Target, an alpha/beta hydrolase family protein from Hyphomicrobiales: MLYEILYPVIYLRSFARIRNARPEPQLAQFRSLKSRLRRLDIHALTAISPFAGAWLALHRFERTSAPARPAGASQPIDRIIQTEKGRLAVRFSGDERAKRVLLIHGWNADSSMILPLVTALTQNGFRVIYPDLPGDGASTSKPMSFHEKGRMIARYCAVYGPFDCVIGHSAGGLIAAIALEEGLQAHRLVTICAPQSLTSLLQAYLVQTGAPERLQHVISHAYRRLRRCSPCDAGHSTFARFQDKLLVIHANSDWQVLVEEAYSIVTSAPQAKAMFLDDCNHRSILGHPSLVEGIAAFLGGYPETARWADADAV

Starting minibinder: SEEKEERKKRIENLQIGIPIFTSLLIEALEEKKDSGGDDDDLDDEIEELITIIKLLTEELIELLKEEAED

Predicted complex (target, then binder):
């Protein structure tokens, strides 16, 4: 199968080089065909070795490329931590003596995405600690696994704790849960539009990028071998441990991370609190008025039943 | 056994595939030389090809060891 697809292309390119001295028309055709081959590479690679195909998918997933920001558009960095894996940029907002919140941004982003929530939490009397995740933003831009990101957050943000709460948006919810598994100290966890597992997130990525369907069955096993961590279980011990100290927030109309992902989280942690919001989406939820009100009530303990449902009601 | 037949097929596929990806790497390196070396997408492709060839080669070596032990 694979060599039947690739062999004719290699043969034709070799033939064209030998036959013709007119490079421009053949170079244009060659570049177009090479562009198709690059897209086909993961399919061809997977046919030879599903493990190598999974590696390529993971490599591309972990190589984040958040858009460049104009210099005046980003918040000042309050602390740069030098780690063995490079720089970790950390920012602070709010009164140093207030209840402390660690706020973690999502995949292929930086802390600028969560600024509306930083502002709202600060205005509600919280001390917000918000890093650029390892590999993103003003932190060193090396590809890193979610487990590496979580371990680095646990190790290097602990000095700013213990935290009253860790809050994660989107994939940041999983990274928060992993950091707590790795020993980060916090009383409560809030997830906002989070996928239920790293496996679920990887499988969605494979669909979005048109990867071979076979990788759906291979990606979790390959991740475990390549990263020595289970992507199905990443963060799940934290969900189980936190129970009524976990608040799961989701936009009902989220098309990037379906609300069913939140249902799955609350099913796996039956005492978790849940909050489902209308009139927002995956990103605009961060500015939704009910979001910060619900978080503040959760952290203050009043009124629990007025703002969210028990996991059993979902 | 069915496992032995599957292993032999995997070995054959790797023996065909490794030269193909090596040829693609050589062409990417030639393209980089011709373009003056300022293409981040091309650099990423070269890095991917180098790692892919390494992983395929390691898998082939492992399977050949298993074949010899049977």
């Amino acid at each position: 199968m694979l060599y039947e697809i690739l062999y004719p292309v290699i043969y034709l390119r070799s033939f064209a080089r030998i036959r013709n001295a007119r490079p421009e028309p053949q170079l244009a055709q060659f570049r177009s065909l090479k562009s198709r081959l690059r897209r086909l590479d993961i399919h061809a690679l997977t046919a030879i070795s599903p493990f190598a195909g999974a590696w390529l998918a993971l490599h591309r997933f972990e190589r984040t490329s958040a858009p460049a920001r104009p210099a005046g558009a980003s918040q000042p960095i309050d602390r740069i931590i030098q780690t063995e894996k490079g720089r970790l940029a950390v920012r602070f907002s709010g009164d140093e003596r207030a209840k402390r919140v660690l706020l973690i941004h999502g995949w292929n982003a930086d802390s600028s995405m969560i600024l509306p929530l930083v502002t709202a939490l600060t205005q509600n009397g919280f001390r917000v600690i918000y890093p650029d995740l390892p590999g993103d933003g003003a932190s060193t831009s090396k590809p890193m696994s979610f487990h590496e990101k979580g371990r680095m957050i646990a190790r290097y943000c602990a000095v700013y704790g213990p935290f009253d709460c860790v809050i994660g948006h989107s994939a940041g919810g999983l990274i928060a849960a992993i950091a707590l598994e790795e020993g980060l100290q916090a009383h409560r966890l809030v997830t906002i539009c989070a996928p239920q597992s790293l496996t679920s997130l990887l499988q969605a990525y494979l669909v979005q990028t048109g990867a071979p369907e076979r990788l759906q069955h291979v990606i979790s096993h390959a991740y475990r071998r390549l990263r020595r961590c289970s992507p199905c279980d990443a963060g799940h011990s934290t969900f189980a441990r936190f129970q009524d100290k976990l608040l799961v927030i989701h936009a009902n109309s989220d098309w990037q991370v379906l609300v069913e992902e939140a249902y799955s989280i609350v099913t796996s942690a039956p005492q978790a609190k849940a909050m489902f919001l209308d009139d927002c989406n995956h990103r605009s939820i961060l500015g939704h008025p009910s979001l910060v009100e619900g978080i503040a009530a959760f952290l203050g303990g009043y009124p629990e039943t007025a703002r969210w449902a028990d996991a059993d009601a979902v | 056994s069915e496992e032995k037949e599957e292993r032999k097929k995997r070995i054959e596929n790797l023996q065909i595939g490794i030269p193909i990806f090596t040829s693609l790497l050589i062409e990417a390196l030639e393209e980089k030389k011709d373009s003056g070396g300022d293409d981040d997408d091309l650099d990423d492709e070269i890095e991917e090809l180098i790692t892919i060839i390494k992983l395929l080669t390691e898998e082939l070596i492992e399977l050949l060891k298993e074949e010899a032990e049977d």

Every structure and binding outcome here was computed, and none was measured.

## Variant 1: Glu59

Binder Glu59, on helix 2, was mutated to Met. The glutamate had hydrogen-bonded to target Ser49. The Met59 variant was predicted to bind about as tightly as the parent sequence, which was kept. The binder docked differently, with Met59 against target Phe51, so a hydrophobic contact may have offset the lost hydrogen bond.

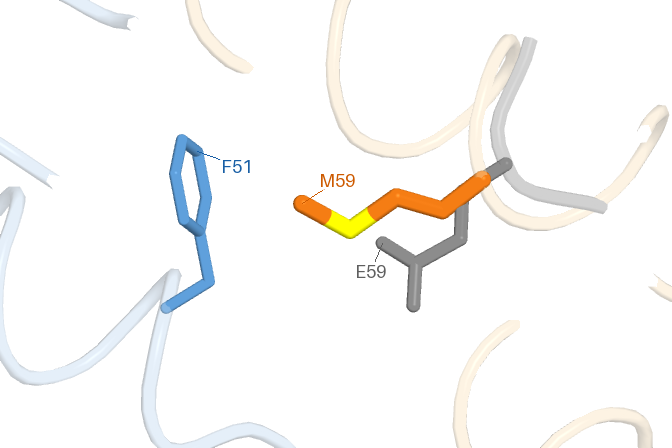
Glu59 to Met near target Phe51, with the parent overlaid on the new pose (old side chain gray, new orange, target residues blue). Each close-up shows one of several predicted models, with close polar atoms joined by dashes; a bond that most other predictions lack is treated as absent in the text.

## Variant 2: Leu14, Phe21, Glu48

Leu14 to Phe and Phe21 to Trp on helix 1 were combined with Glu48 to Lys on helix 2. Leu14 had touched target Ile48, and Phe21 target Leu45 and Ile48. Binder Glu48 had lain against target Leu56 and His59 and formed a salt bridge with Arg60.

The predicted consequence was greatly weakened binding, and the parent sequence stayed. No reliable pose emerged. Lysine beside target Arg60 would probably be repelled, though the larger aromatics could also have crowded the interface.

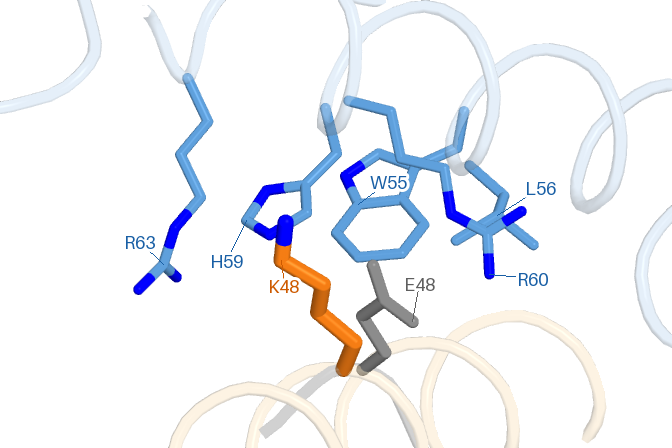
Glu48 to Lys, overlaid on the parent's pose near target Leu56, His59 and Arg60.

## Variant 3: Asp44

Binder Asp44, on helix 2, had rested against target Arg63 in a salt bridge. Engineered into the parent sequence, Asp44 to Gln greatly loosened modelled binding and was dropped. The binder could not be placed with confidence. Glutamine may have given up the charge pairing without offering anything in exchange.

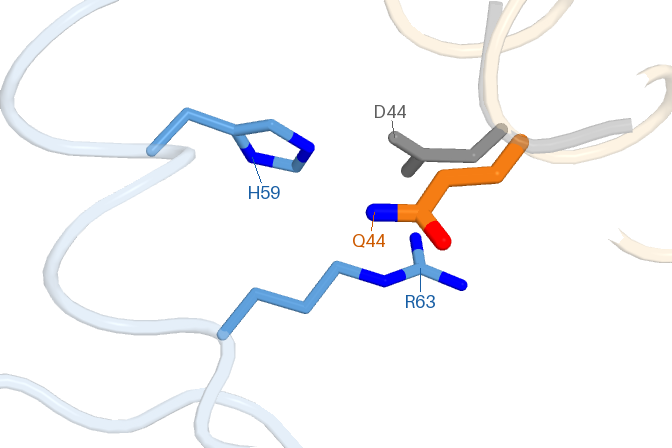
Asp44 to Gln, overlaid on the parent's pose beside target His59 and Arg63.

## Variant 4: Asn13, Leu14, Glu45

The mutations were Asn13 to Gln and Leu14 to Glu on helix 1, and Glu45 to Val on helix 2. Asn13 had grazed target Ala47 and Ile48, Leu14 had met target Ile48, and Glu45 had leaned on target Arg38.

This variant was predicted to bind less tightly than the parent sequence and was set aside. In a different pose, Gln13 had no lasting contact, Glu14 paired with target Arg225, and Val45 brushed target Leu33, His59 and Arg63. Placing a charge beside nonpolar target Ile48 may have encouraged the move.

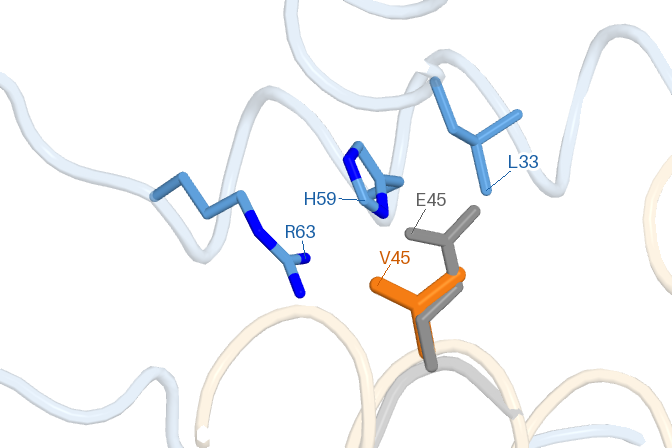
Glu45 to Val near target Leu33, His59 and Arg63, with the parent overlaid on the new pose.

## Variant 5: Leu24, Glu48

Leu24 to Tyr changed a helix 1 residue with no stable contact, while Glu48 to Phe removed the partner of target Arg60. The computed result was weakened binding, and neither mutation was kept.

The binder shifted, with Tyr24 grazing target Arg36 and Leu40, and Phe48 lying against target Leu37, Trp55, Leu56 and His59. Elsewhere, binder Glu45 gained a salt bridge to target Arg36, while binder Leu56 left target Leu45. The new contacts apparently did not repay those lost.

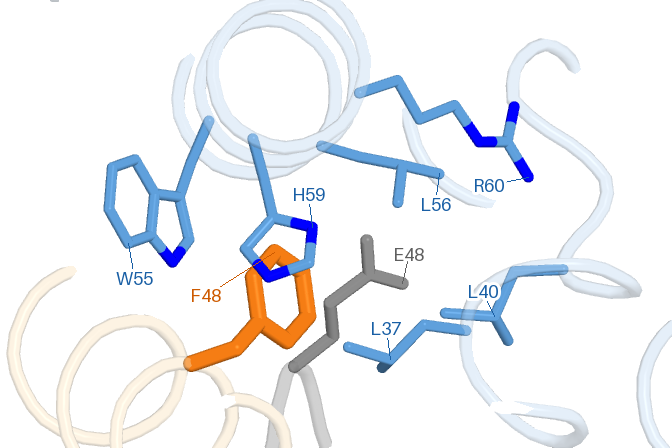
Glu48 to Phe among target Leu37, Trp55, Leu56, His59 and Arg60.

## Variant 6: Ile16, Glu31, Ile52

This variant carried Ile16 to Met, Glu31 to Gln and Ile52 to Tyr. On helix 1, Ile16 had made no regular contact and Glu31 had formed salt bridges with target Lys34 and Arg38. On helix 2, Ile52 had nestled among target Leu45, Trp55 and Leu56.

Together, the mutations sharply loosened predicted binding and were discarded. No trustworthy pose was found. Tyrosine may have been too large for that hydrophobic patch, and neutralizing Glu31 may have added to the loss.

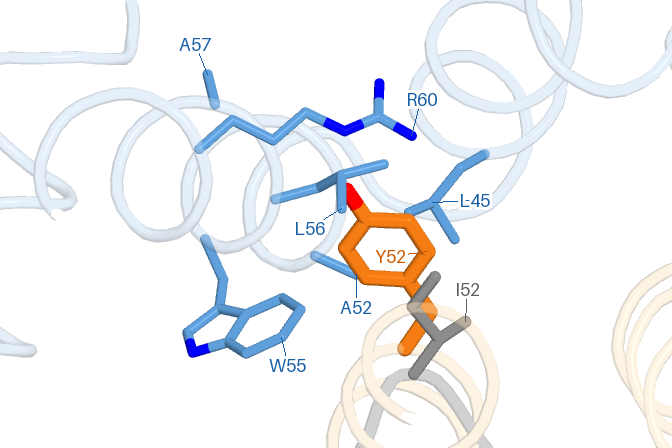
Ile52 to Tyr, overlaid on the parent's pose near target Leu45, Trp55 and Leu56.

## Variant 7: Phe21, Glu27, Glu48

Phe21 to Leu, Glu27 to Asp and Glu48 to Asp each made a binder side chain smaller. Phe21 had covered target Leu45 and Ile48, Glu27 on helix 1 had lacked a steady partner, and Glu48 had reached target Arg60.

The variant was predicted to bind far less tightly than the parent sequence, which was retained. It docked differently, with Leu21 just reaching target Leu45 and Asp27 grazing target Arg36. Asp48 met target Leu37 and Trp55, hydrogen-bonded to His59 and paired with Arg63. Charge was conserved, which suggested that reach and bulk mattered.

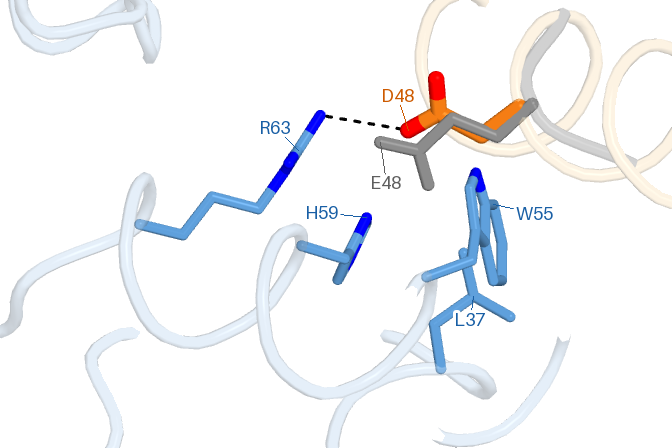
Glu48 to Asp near target Leu37, Trp55, His59 and Arg63, with the parent overlaid on the new pose.

## Variant 8: Glu30

Glu30 to Asp shortened a helix 1 residue that had no persistent target contact. The modelled consequence was roughly preserved binding, and the parent sequence stood. Asp30 likewise found no partner, probably explaining the tolerance, although binder Ile52 lost touch with target Leu56.

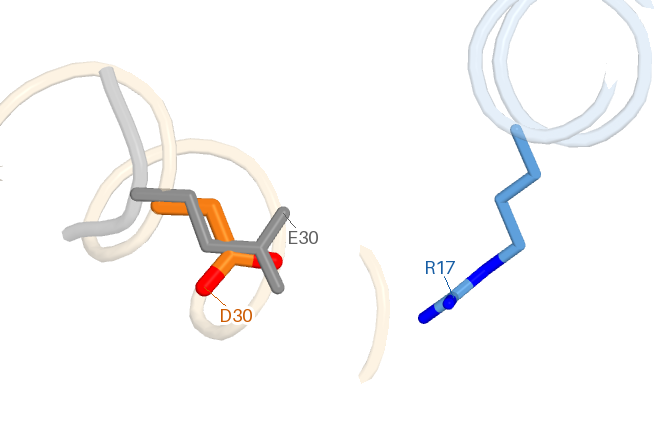
Glu30 to Asp, shown with target Arg17.

## Variant 9: Glu6, Asn13, Ile53

Glu6 to Ile and Asn13 to Arg on helix 1 accompanied Ile53 to Val on helix 2. Of the old residues, only Asn13 had touched the target, lightly, at Ala47 and Ile48.

Introduced together, the mutations tightened predicted binding, and this variant became the parent sequence. Arg13 still only grazed the same pair, and Ile6 and Val53 made no stable contact. Packing was lost between binder Leu14 and target Ile48, and between binder Ile52 and target Leu56. The contacts did not explain the gain.

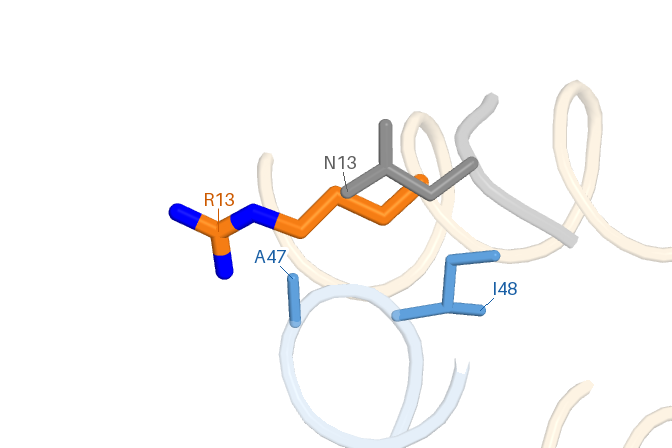
Asn13 to Arg beside target Ala47 and Ile48.

## Variant 10: Glu45, Leu55

Helix 2 received Glu45 to Asp and Leu55 to Thr. In the new parent, Glu45 had lain against target Arg38 in a salt bridge, and Leu55 against target Trp55.

This variant was expected to bind far less tightly than the parent sequence and was not kept. Its placement was uncertain. Small, polar threonine would probably cover the tryptophan poorly, and aspartate might fall short of the arginine, but the two effects could not be separated.

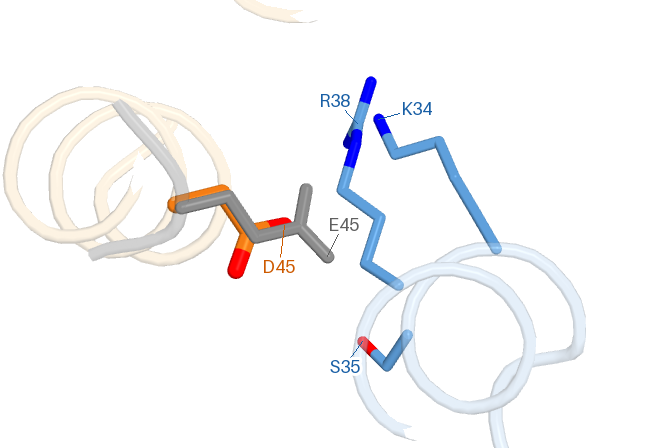
Glu45 to Asp, overlaid on the parent's pose near target Lys34, Ser35 and Arg38.

## Variant 11: Leu24, Asp44, Leu56

The binder mutations were Leu24 to Asp, Asp44 to His and Leu56 to Phe. Leu24 had made no steady contact, Asp44 had paired with target Arg63, and Leu56 on helix 2 had touched target Leu45.

The predicted effect was weakened binding, so the parent sequence remained. In a shifted pose, Asp24 met target Arg39, which also drew salt bridges from binder Glu31 and Glu45. His44 hydrogen-bonded to target Arg63, and Phe56 spread across target Leu45, Ile48, Ser49 and Ala52. The lost charge pair or the ring's bulk may have outweighed the added contacts.

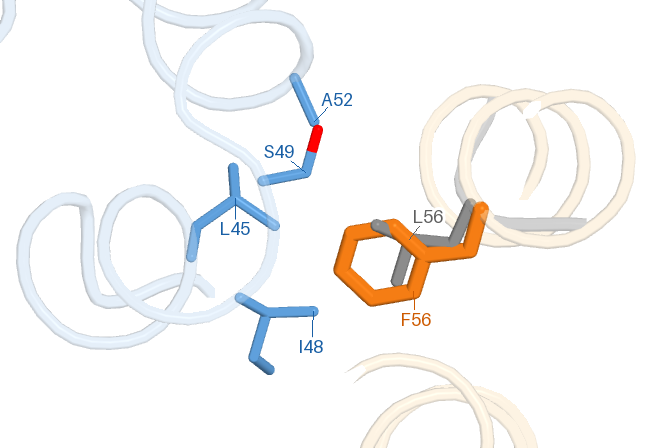
Leu56 to Phe near target Leu45, Ile48, Ser49 and Ala52, with the parent overlaid on the new pose.

## Variant 12: Leu24, Glu59

Leu24 to Phe was paired with Glu59 to Ile. Leu24 had lacked a regular partner, and Glu59 had hydrogen-bonded to target Ser49. Built into the parent sequence, the pair greatly loosened computed binding and was rejected.

No dependable pose resulted. Since methionine had been tolerated at binder position 59, the lost hydrogen bond seemed insufficient as an explanation. The branched isoleucine or the added ring may have fitted poorly.

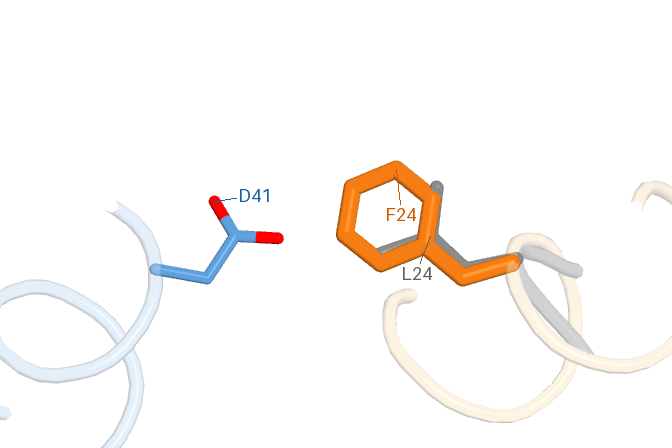
Leu24 to Phe, overlaid on the parent's pose near target Asp41.

## Variant 13: Leu42, Glu45

Leu42 to Val and Glu45 to Ala trimmed side chains on helix 2. Leu42 had brushed target Lys34 and Arg38, and Glu45 had paired with Arg38.

The variant was predicted to bind about as tightly as the parent sequence, which stayed in place. The binder shifted, Val42 held no contact, Ala45 met target Leu37, and binder Leu56 reached target Ile48. The Glu45 salt bridge thus appeared replaceable, perhaps by this nonpolar packing.

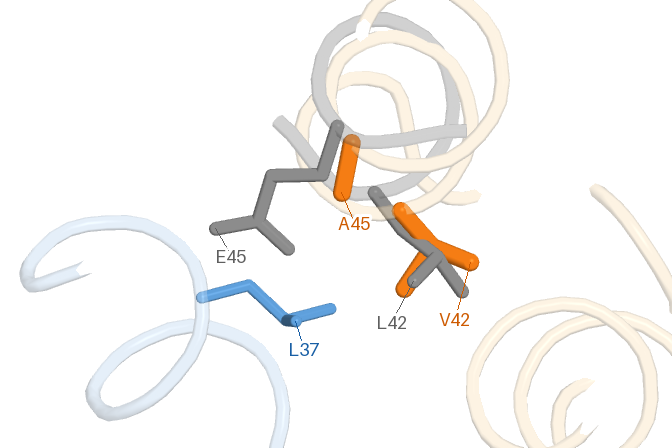
Glu45 to Ala and Leu42 to Val near target Leu37, with the parent overlaid on the new pose.

## Variant 14: Gly17, Leu42, Glu45

Gly17 to Arg on helix 1 joined Leu42 to Met and Glu45 to Leu. Gly17 had skimmed target Ile48, Leu42 had grazed target Lys34 and Arg38, and Glu45 had bridged to Arg38.

The computed consequence was much weaker binding, and none was carried forward. In a different pose, Arg17 brushed target Leu40, Asp41 and Ala44, Met42 grazed target Leu226, and Leu45 sat on target Phe51, Ala52 and Trp55. Arginine may not have fitted where glycine had been, or leucine may have favored another docking.

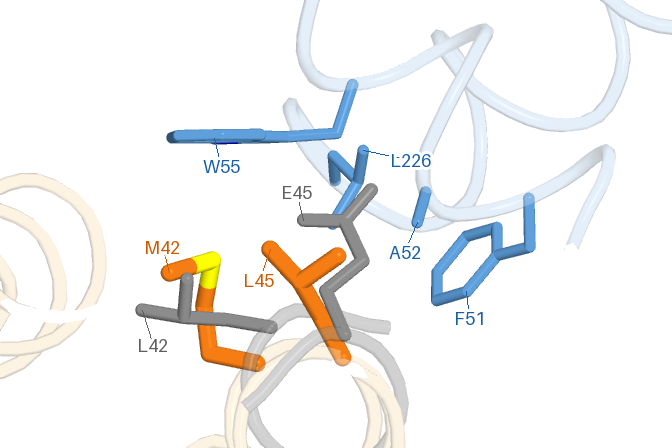
Glu45 to Leu and Leu42 to Met near target Phe51, Ala52, Trp55 and Leu226, with the parent overlaid on the new pose.

## Variant 15: Asp44

Asp44 to Ile replaced the binder acid that lay against target Arg63 in a salt bridge. Engineered into the parent sequence, this mutation tightened predicted binding and was carried forward.

Ile44 still rested on Arg63, but the binder shifted. Target Arg39 gained packing from binder Ala28, a salt bridge from Glu31 and a hydrogen bond to its backbone from Glu45, while binder Phe21 left target Ile48. Charge at position 44 was therefore dispensable here. Isoleucine may suit the arginine's aliphatic stretch better than polar glutamine or histidine, though those were tried in other sequence backgrounds.

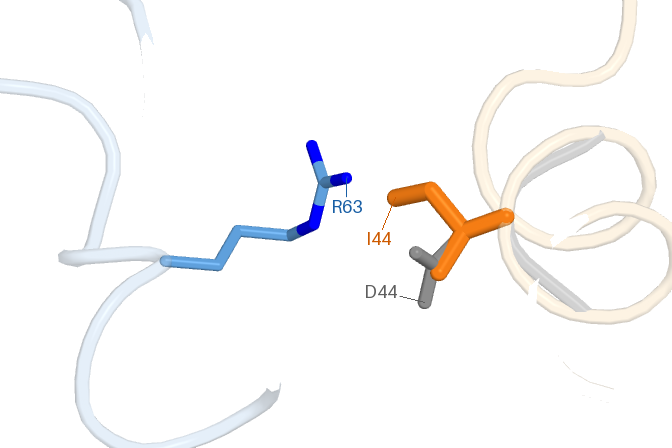
Asp44 to Ile beside target Arg63, with the parent overlaid on the new pose.

## Variant 16: Thr51, Ile52

Thr51 to Gly and Ile52 to Val altered neighbors on helix 2. Thr51 had touched target Trp55, and Ile52 target Leu40, Leu45, Trp55 and Leu56.

This variant was predicted to bind more tightly than the parent sequence and replaced it. Gly51 only skimmed Trp55, while Val52 kept target Leu40, Leu45 and Trp55. Binder Leu55 gained target Phe51 and Ala52, and binder Glu48 traded packing against target Leu40 and His59 for Arg60. Smaller side chains may have let the helix settle closer, although neither mutation was tested alone.

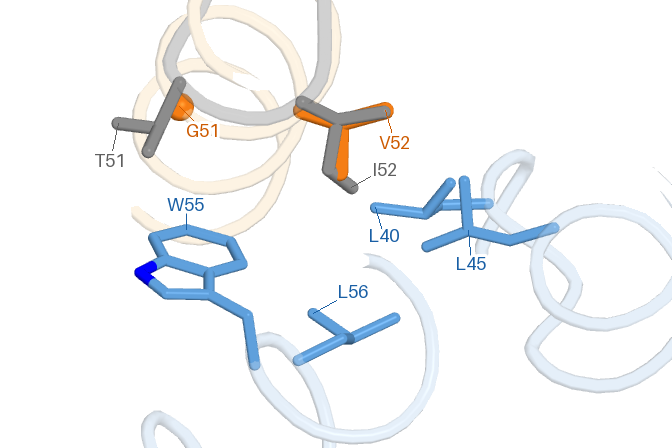
Ile52 to Val and Thr51 to Gly among target Leu40, Leu45, Trp55 and Leu56.

## What the predictions favored

Variant 16 was the best overall, with far tighter predicted binding than the start and a confidently modelled interface. It carried Glu6 to Ile, Asn13 to Arg, Asp44 to Ile, Thr51 to Gly, Ile52 to Val and Ile53 to Val.

Final sequence: SEEKEIRKKRIERLQIGIPIFTSLLIEALEEKKDSGGDDDDLDIEIEELIGVVKLLTEELIELLKEEAED

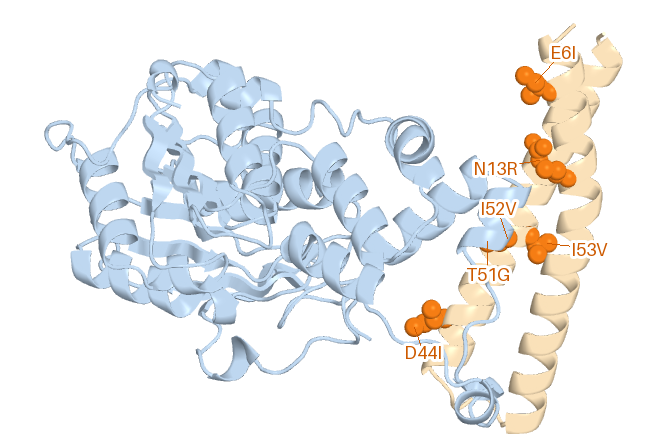
The final complex, with the target pale blue, the binder pale orange and side chains that differ from the start as orange spheres.

The predictions favored a hydrophobic center, with binder Phe21, Leu49, Val52, Leu55 and Leu56 covering target Leu40, Leu45, Phe51, Ala52 and Trp55. Small residues at binder positions 51 and 52 did well together, and isoleucine at 44, against target Arg63, was the only gain traced to a single mutation.

Around that center, the favored binder met target arginines with glutamates: Glu27, Glu31 and Glu45 with Arg39, Glu47 with Arg63, Glu48 with Arg38 and Arg60, and Glu62 with Arg225. Every variant that replaced binder Glu48 lost predicted affinity, whereas Glu45 and Glu59 were sometimes replaceable.

The predictions disfavored glutamine at binder position 44. They also went against variants with aromatics at 24, 52 or 56, arginine at 17, threonine at 55, shortened acids at 45 or 48, or a replacement for Phe21, though each of those cautions rested on combined mutations.